Biochemist: The target is a DUF1127 domain-containing protein: MSLFQLLATHWEELEGDFQQTYGIDLRDLWRGRLSAARCWVLLTQLPPGSRIWRMLGGPMAWGMVERAVREEGWRLASQNAGKELPRPEPPAPGWRDKQDDLRRREERRLARFMQRHAERNN

The starting binder is a nanobody, numbered sequentially along the chain shown: QLQLVESGGGLVQAGGSMRLSCAASGFTSDNMMGWHRQAPGKQRELVAKILGRHTYYDDSVKGRFTISRDNTKNTVYLQMNSLKVEDTAVYYCAAEGFYGGGTPEYWGQGTQVTVSS

This is the structural model for those sequences.
Amino acid sequence: MSLFQLLATHWEELEGDFQQTYGIDLRDLWRGRLSAARCWVLLTQLPPGSRIWRMLGGPMAWGMVERAVREEGWRLASQNAGKELPRPEPPAPGWRDKQDDLRRREERRLARFMQRHAERNN
Amino acid sequence: QLQLVESGGGLVQAGGSMRLSCAASGFTSDNMMGWHRQAPGKQRELVAKILGRHTYYDDSVKGRFTISRDNTKNTVYLQMNSLKVEDTAVYYCAAEGFYGGGTPEYWGQGTQVTVSS
Repeated sequence: MSLFQLLATHWEELEGDFQQTYGIDLRDLWRGRLSAARCWVLLTQLPPGSRIWRMLGGPMAWGMVERAVREEGWRLASQNAGKELPRPEPPAPGWRDKQDDLRRREERRLARFMQRHAERNN
Repeated sequence: QLQLVESGGGLVQAGGSMRLSCAASGFTSDNMMGWHRQAPGKQRELVAKILGRHTYYDDSVKGRFTISRDNTKNTVYLQMNSLKVEDTAVYYCAAEGFYGGGTPEYWGQGTQVTVSS
């Protein structure tokens, strides 16, 4: 996925994230005051839970506090059920990268499932 | 391999309309594309940019000019309405690269637009 593809499809999220995190007006790309290379570096450094990560989905979609709350909820529900319930996962990836991200996540989930079943059966 | 070829320029009376085309061989719809112009004796100036559905216009052309893109033809357009004599210039199609430092890396040959009073 390229920077310009992200800008074309998620401009509003990136505009909000850059303003909130860096105090940078993303419109300076139009004016030539913000280079594409610098924009890419700053984009990749946006913290977990930023608007762009929530729209794209995957591991960065949950901020640190949100993840901690969801993990504690899962621990309590598992304790009440007397067994380990399925661990919660972040929202699904955005539509443009959805197939590749979903494929990678499905492969990870299958690998974890296969390892857990192998361990239980042994 | 990457090429920008403008067409559609010519002579038009003030108040008239004209549509410029830019055939953008080798570029994708996700490239930042734009139109610039250079009037006689002046520096080249930005007219409009497009990236996906998002557009940007210089204040001098807002409300009169419209940039658009036809992804199936790989072509960028500039619809110019309510033309003024001040719009007389050579119009260039331009594309930005990732490492271009905020300026276009690729330029067409230009097409002359002359607005007569």

Structural biologist: All the structures and binding effects here are predictions; nothing is measured.

Biochemist: Should I prioritize a binder with phenylalanine in place of Met32, valine in place of Gly97 and glutamate in place of Tyr99?

Structural biologist: No particular reason; predicted binding is about unchanged. Phe32 covers the target's Phe4 and Trp30, as methionine does. The binder gains contacts with target Phe4, Arg31 and Ala36, but loses packing against Ala37 and a hydrogen bond to Trp30, which may cancel the gains. The starting nanobody remains the parent sequence.

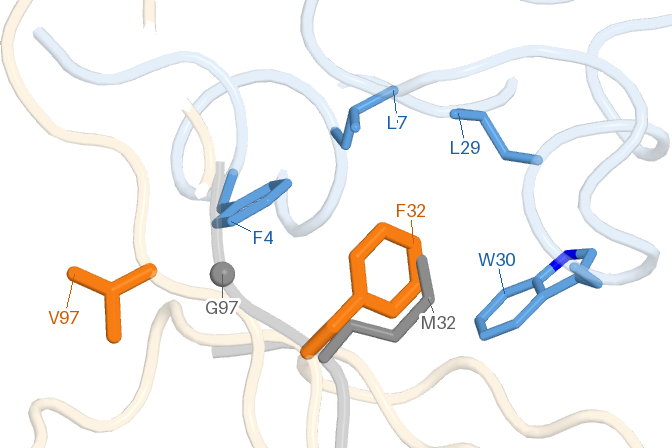
Phenylalanine in place of Met32 and valine in place of Gly97 near target Phe4 and Trp30, with old side chains gray, new ones orange and target residues blue. Each close-up shows one of several predicted models, with close polar atoms joined by dashes; the discussion ignores those that don't recur across predictions.

Biochemist: Is it deleterious to put valine in place of the binder's Asp30, leucine in place of Arg53 and tyrosine in place of His54?

Structural biologist: Yes, it is predicted to be, and no reliable complex emerges. In the parent sequence, Arg53 in the CDR2 loop forms a salt bridge with target Glu12. Leucine cannot supply that charge, which may contribute.

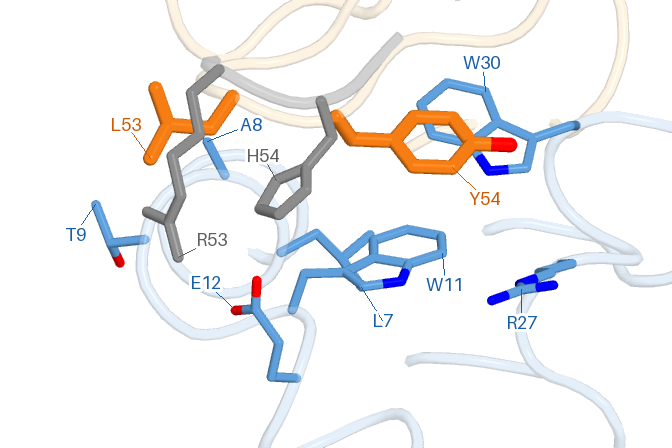
Tyrosine in place of His54 and leucine in place of Arg53, overlaid on the parent pose near target Trp11, Glu12 and Trp30.

Biochemist: What is the expected affinity change with tyrosine in place of both Lys49 and Phe98?

Structural biologist: A predicted decrease, with the binder's placement uncertain. Lys49 originally hydrogen-bonds to the backbone of target Trp30, while Phe98 in CDR3 nestles among target Leu3, Ala36, Ala37 and Trp40. A hydroxyl may suit that greasy patch poorly.

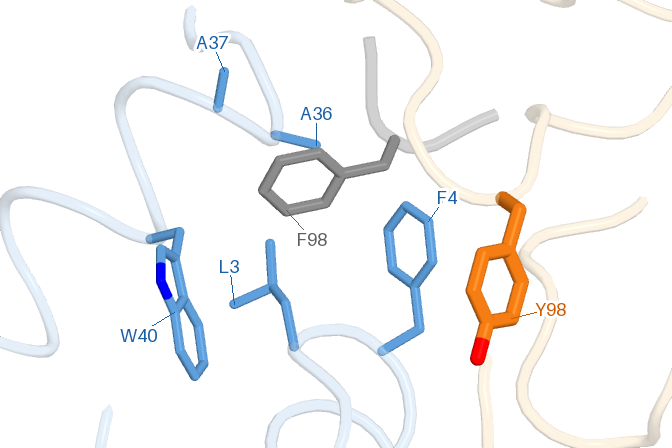
Tyrosine in place of Phe98, overlaid on the parent pose among target Leu3, Ala36 and Trp40.

Biochemist: Is the design with asparagine in place of Asp30 and phenylalanine in place of Tyr99 predicted to bind better?

Structural biologist: No, predicted worse, without a dependable pose. Asp30 in CDR1 rests against target Gln5, and Tyr99 only grazes target Ala37. Those modest contacts don't explain the drop.

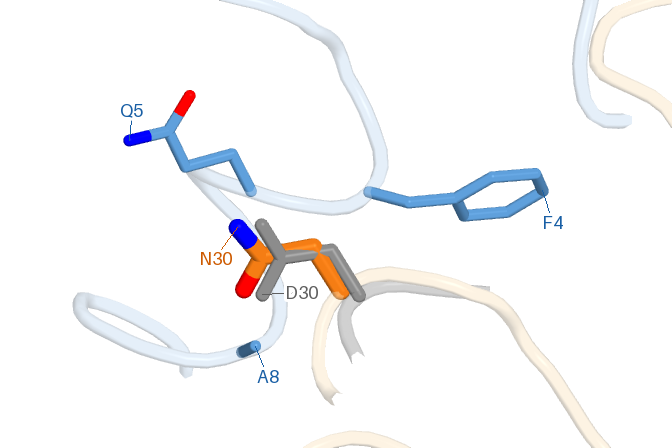
Asparagine in place of Asp30, beside target Phe4, Gln5 and Ala8.

Biochemist: Should I prioritize valine in place of Tyr56, asparagine in place of Gly101 and serine in place of Gly102?

Structural biologist: No, deprioritize that; predicted binding falls and the arrangement is unclear. Valine removes a ring that lies against target Trp30. The glycines skim target Gly32 and Ser35, and replacing them may restrict how CDR3 bends.

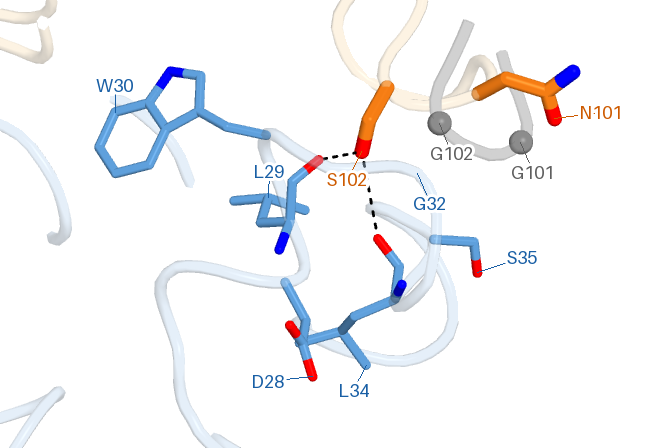
Serine in place of Gly102 and asparagine in place of Gly101, near target Gly32 and Ser35.

Biochemist: Is phenylalanine in place of Asp30, with tyrosine in place of Met32, deleterious?

Structural biologist: Yes, computed binding weakens, and the pose is doubtful. The original residues meet target Gln5, Phe4 and Trp30. Adding both rings might crowd that surface.

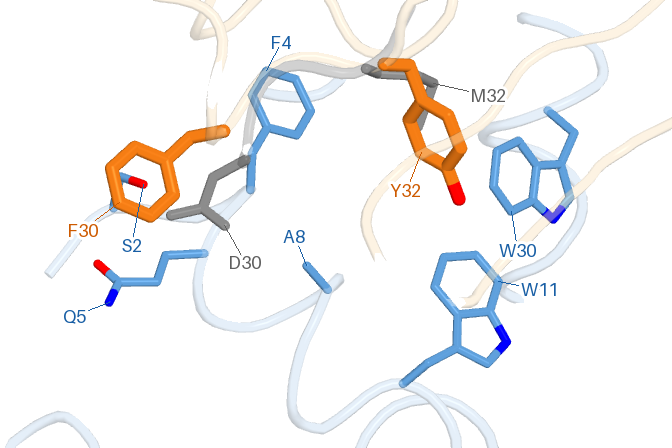
Phenylalanine in place of Asp30 and tyrosine in place of Met32, overlaid on the parent pose near target Phe4, Gln5 and Trp30.

Biochemist: How should affinity change with isoleucine in place of Asp30 and leucine in place of Ile50?

Structural biologist: A decrease is expected. Asp30 touches target Gln5, while Ile50 hardly reaches target Trp30. With no trustworthy new structure, the cause stays open.

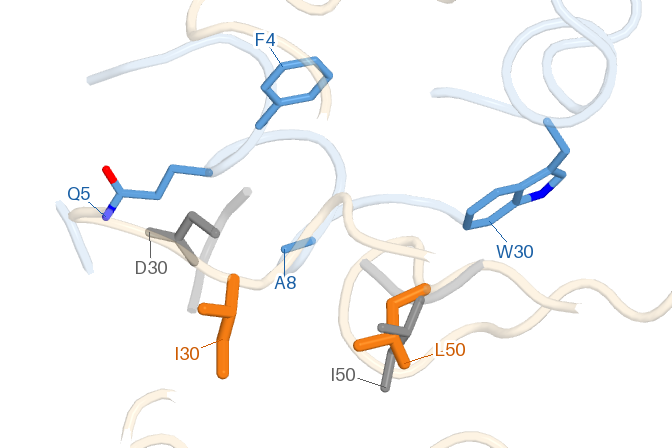
Isoleucine in place of Asp30 and leucine in place of Ile50, overlaid on the parent pose near target Gln5 and Trp30.

Biochemist: Do leucine in place of Tyr56 and tryptophan in place of Gly97 make a better binder?

Structural biologist: No, predicted worse, with no settled pose. Leucine lacks tyrosine's flat face for target Trp30, and tryptophan may be too bulky where glycine brushes target Phe4.

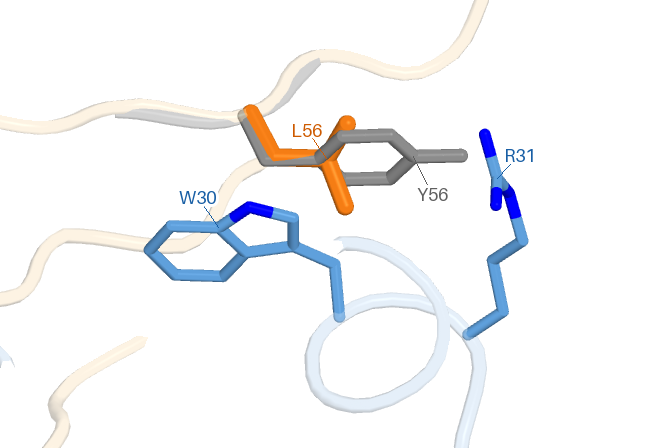
Leucine in place of Tyr56, overlaid on the parent pose beside target Trp30 and Arg31.

Biochemist: Should I prioritize tryptophan in place of Lys49 with asparagine in place of Tyr56?

Structural biologist: No; modelled binding falls, and the complex is poorly defined. Both original side chains press against target Trp30, and the lysine also bonds to its backbone, so this design probably disrupts the fit around that tryptophan.

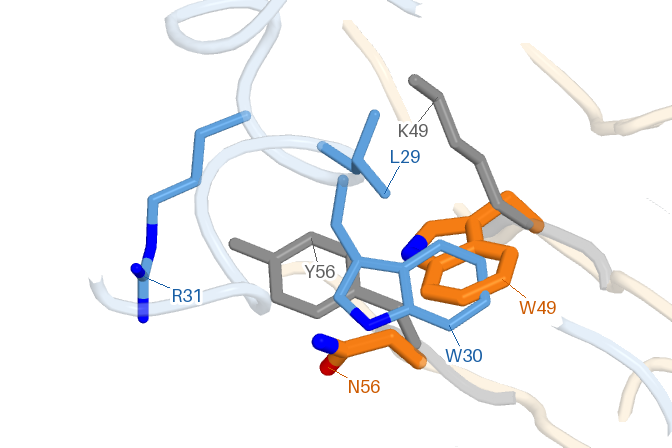
Tryptophan in place of Lys49 and asparagine in place of Tyr56, overlaid on the parent pose near target Trp30 and Arg31.

Biochemist: Are phenylalanine in place of Met32, valine in place of Gly97 and serine in place of Tyr99 deleterious together?

Structural biologist: Yes, predicted deleterious, with an uncertain pose. This differs from the roughly neutral first design only in having serine rather than glutamate at position 99. That glutamate makes no lasting target contact, so the contacts don't explain the difference.

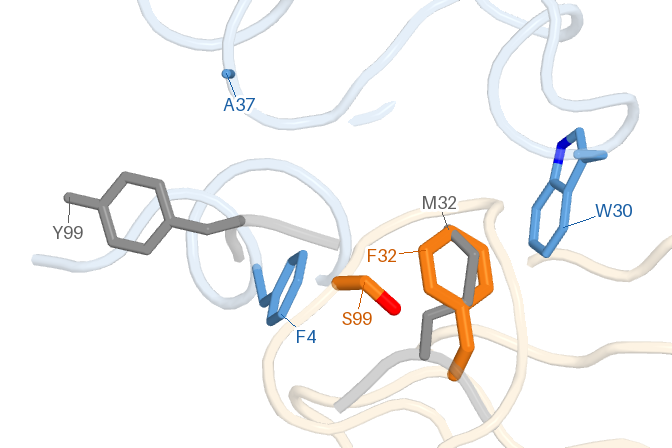
Phenylalanine in place of Met32 and serine in place of Tyr99, with target Phe4, Trp30 and Ala37.

Biochemist: What affinity change is expected from serine in place of Arg53, leucine in place of Tyr99 and serine in place of Gly101?

Structural biologist: A computed decrease, without a reliable complex. Serine cannot reproduce arginine's salt bridge to target Glu12. That is a plausible cost, though the peripheral CDR3 substitutions could also matter.

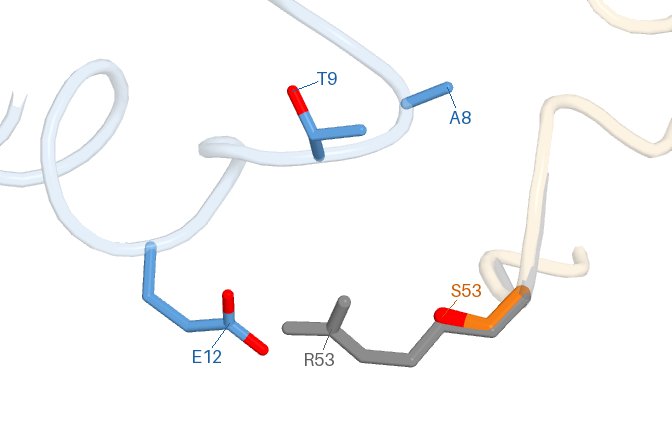
Serine in place of Arg53, overlaid on the parent pose near target Ala8, Thr9 and Glu12.

Biochemist: Is binding predicted to improve with arginine in place of Ile50, isoleucine in place of Tyr56 and valine in place of Phe98?

Structural biologist: No, it is predicted to worsen, and the binder's position is unresolved. The rings facing target Trp30 and Trp40 both give way to smaller branched side chains, which probably cover less surface. Arginine might also disturb CDR2.

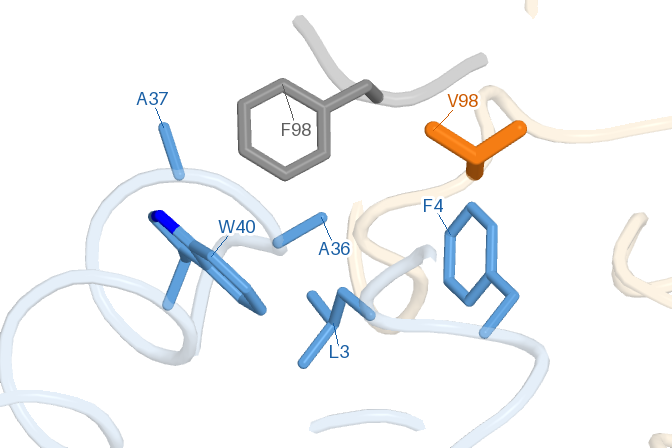
Valine in place of Phe98, overlaid on the parent pose among target Leu3, Ala36 and Trp40.

Biochemist: Should I prioritize isoleucine in place of Met32 with arginine in place of His54?

Structural biologist: Yes; predicted binding rises greatly, and this becomes the parent sequence. Arg54 keeps histidine's contacts with target Trp11 and Trp30, adds packing against Ala8, and hydrogen-bonds to the backbone of Leu7 and Ala8. It also takes over the salt bridge to target Glu12 from binder Arg53. Ile32 retains target Phe4 but lets go of Trp30. Arginine's long stem and charged tip seem well matched to this aromatic and acidic site, although neither substitution is assessed alone.

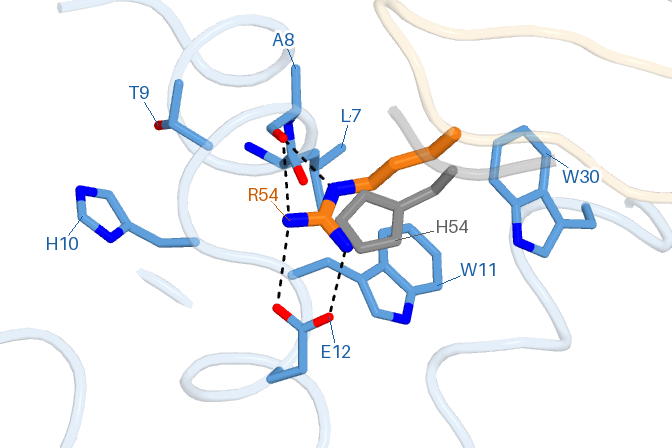
Arginine in place of His54, with target Leu7, Ala8, Trp11, Glu12 and Trp30.

Biochemist: Is alanine in place of Phe98, with tyrosine in place of Gly101, deleterious to that parent sequence?

Structural biologist: Yes, predicted binding falls steeply, leaving no convincing pose. Alanine's methyl group probably cannot fill the space phenylalanine occupies between target Leu3 and Trp40. Tyrosine also adds bulk where glycine skirts target Ser35.

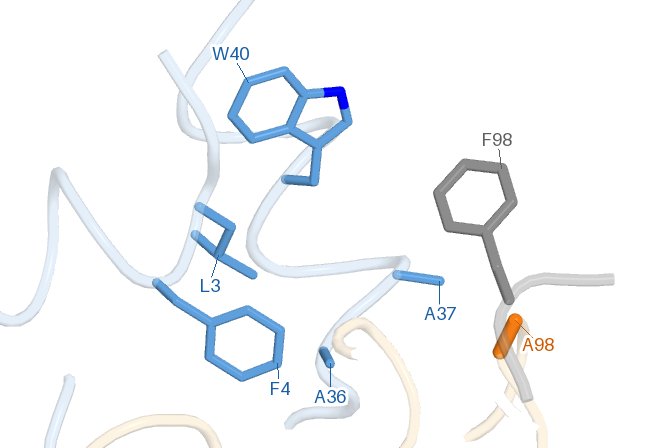
Alanine in place of Phe98, among target Leu3, Ala36, Ala37 and Trp40.

Biochemist: What is the expected affinity change with leucine in place of Glu96, aspartate in place of Thr103 and isoleucine in place of Pro104?

Structural biologist: A large predicted increase, so all three join the parent sequence. None of the replaced CDR3 residues steadily touches the target. Now Leu96 lies against target Phe4, while Asp103 meets target Ser35 and Ala36 and hydrogen-bonds to the backbone of Ala36 and Ala37. Leucine plausibly extends the hydrophobic surface, and aspartate may cap the exposed amides at the start of a helix. Ile104 makes no steady contact. Elsewhere, binder Ile32, Tyr56 and Phe98 gain target Leu29, Arg31 and Phe4 respectively, while binder Leu51 loses Phe4. The credit belongs to the combination.

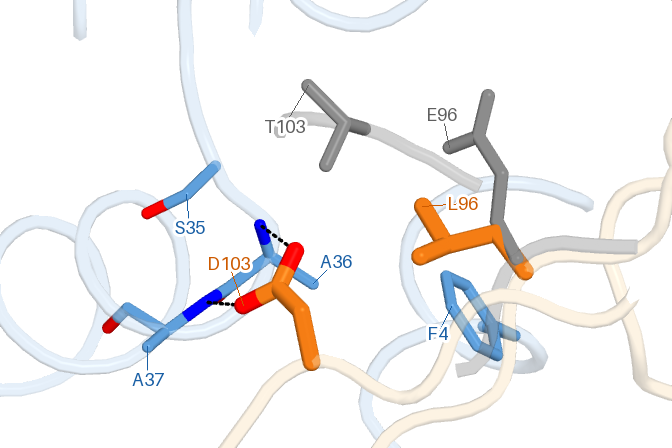
Aspartate in place of Thr103 and leucine in place of Glu96 near target Phe4, Ser35, Ala36 and Ala37, with the old binder overlaid on the new pose.

Biochemist: Is the design with leucine in place of Arg54, lysine in place of Gly97 and proline in place of Gly101 the better binder?

Structural biologist: No, predicted far worse. Leu54 still touches target Trp11 and Trp30, but the backbone hydrogen bonds, Ala8 contact and Glu12 salt bridge vanish. Lys97 and Pro101 stay at the margins, and nearby packing shifts. Hydrophobic contact alone seems insufficient at position 54, though the loop substitutions may share the blame.

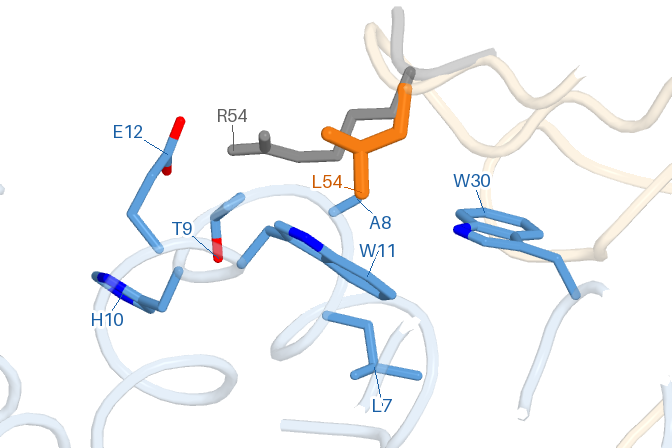
Leucine in place of Arg54, with target Ala8, Trp11, Glu12 and Trp30.

Biochemist: Should I prioritize aspartate in place of Tyr56, with tryptophan in place of both Tyr99 and Asp103?

Structural biologist: No; computed binding drops sharply, and the pose is unreliable. In the parent sequence, Tyr56 lies against target Trp30 and hydrogen-bonds to Arg31. Aspartate lacks its ring, and tryptophan's side chain cannot accept the hydrogen bonds Asp103 receives from the target backbone, so both sites probably suffer.

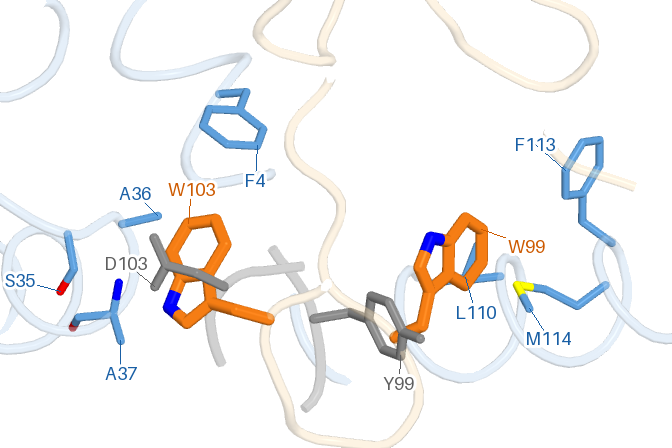
Tryptophan in place of Asp103 and Tyr99, overlaid on the parent pose with target Ser35, Ala36, Ala37 and Phe113.

Biochemist: Are lysine in place of Ile32, phenylalanine in place of Leu51 and tryptophan in place of Tyr99 deleterious?

Structural biologist: Yes, strongly so in the prediction, and the binder moves elsewhere. Lys32 forms a salt bridge with target Asp100, and Phe51 meets target Asp100, Arg103 and Arg104. Their predecessors face hydrophobic target residues: Phe4 and Leu29 for Ile32, and Leu7, Ala8 and Trp30 for Leu51. Charge and extra bulk may fit poorly there.

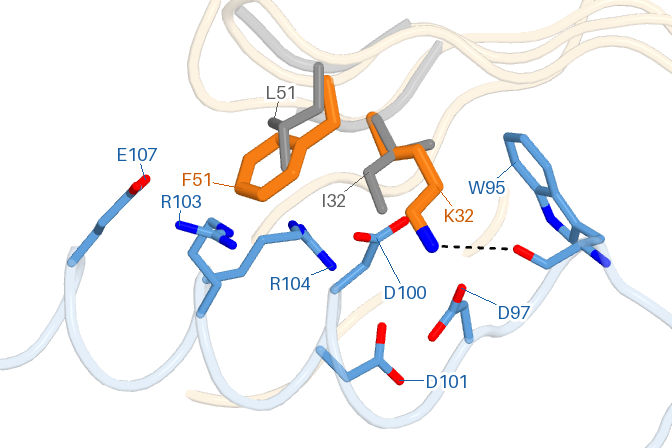
Lysine in place of Ile32 and phenylalanine in place of Leu51 near target Trp95, Asp100, Arg103 and Arg104, with the old binder overlaid on the new pose.

Biochemist: Which design is best overall?

Structural biologist: The one carrying Ile32, Arg54, Leu96, Asp103 and Ile104. It is predicted to bind far better than the start, with moderate confidence in its interface: QLQLVESGGGLVQAGGSMRLSCAASGFTSDNIMGWHRQAPGKQRELVAKILGRRTYYDDSVKGRFTISRDNTKNTVYLQMNSLKVEDTAVYYCAALGFYGGGDIEYWGQGTQVTVSS

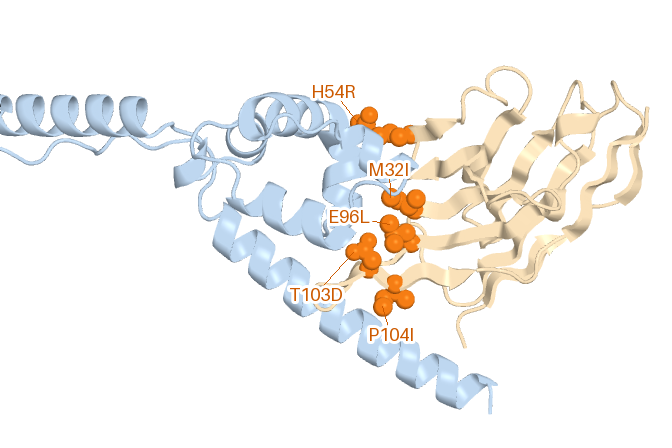
The final complex, with the target pale blue, the binder pale orange and side chains that differ from the start as orange spheres.

Biochemist: So what does this target want from a binder?

Structural biologist: The predictions favor a hydrophobic center flanked by polar anchors. Binder Ile32, Leu51 and Leu96 supply aliphatic side chains around target Phe4, Leu7 and Leu29, while binder Phe98 sets a ring against target Leu3 and Trp40. Binder Lys49 and Tyr56 hold target Trp30 and Arg31 through packing and hydrogen bonds. The anchors are arginine at position 54, for target Glu12 and the nearby backbone, and aspartate at 103, for the backbone of target Ala36 and Ala37.

The predictions disfavor designs that remove those anchors, lose the rings at 56 or 98, replace binder Asp30 or Lys49, or put charge at 32. Because the substitutions come in groups, each individual preference remains an inference.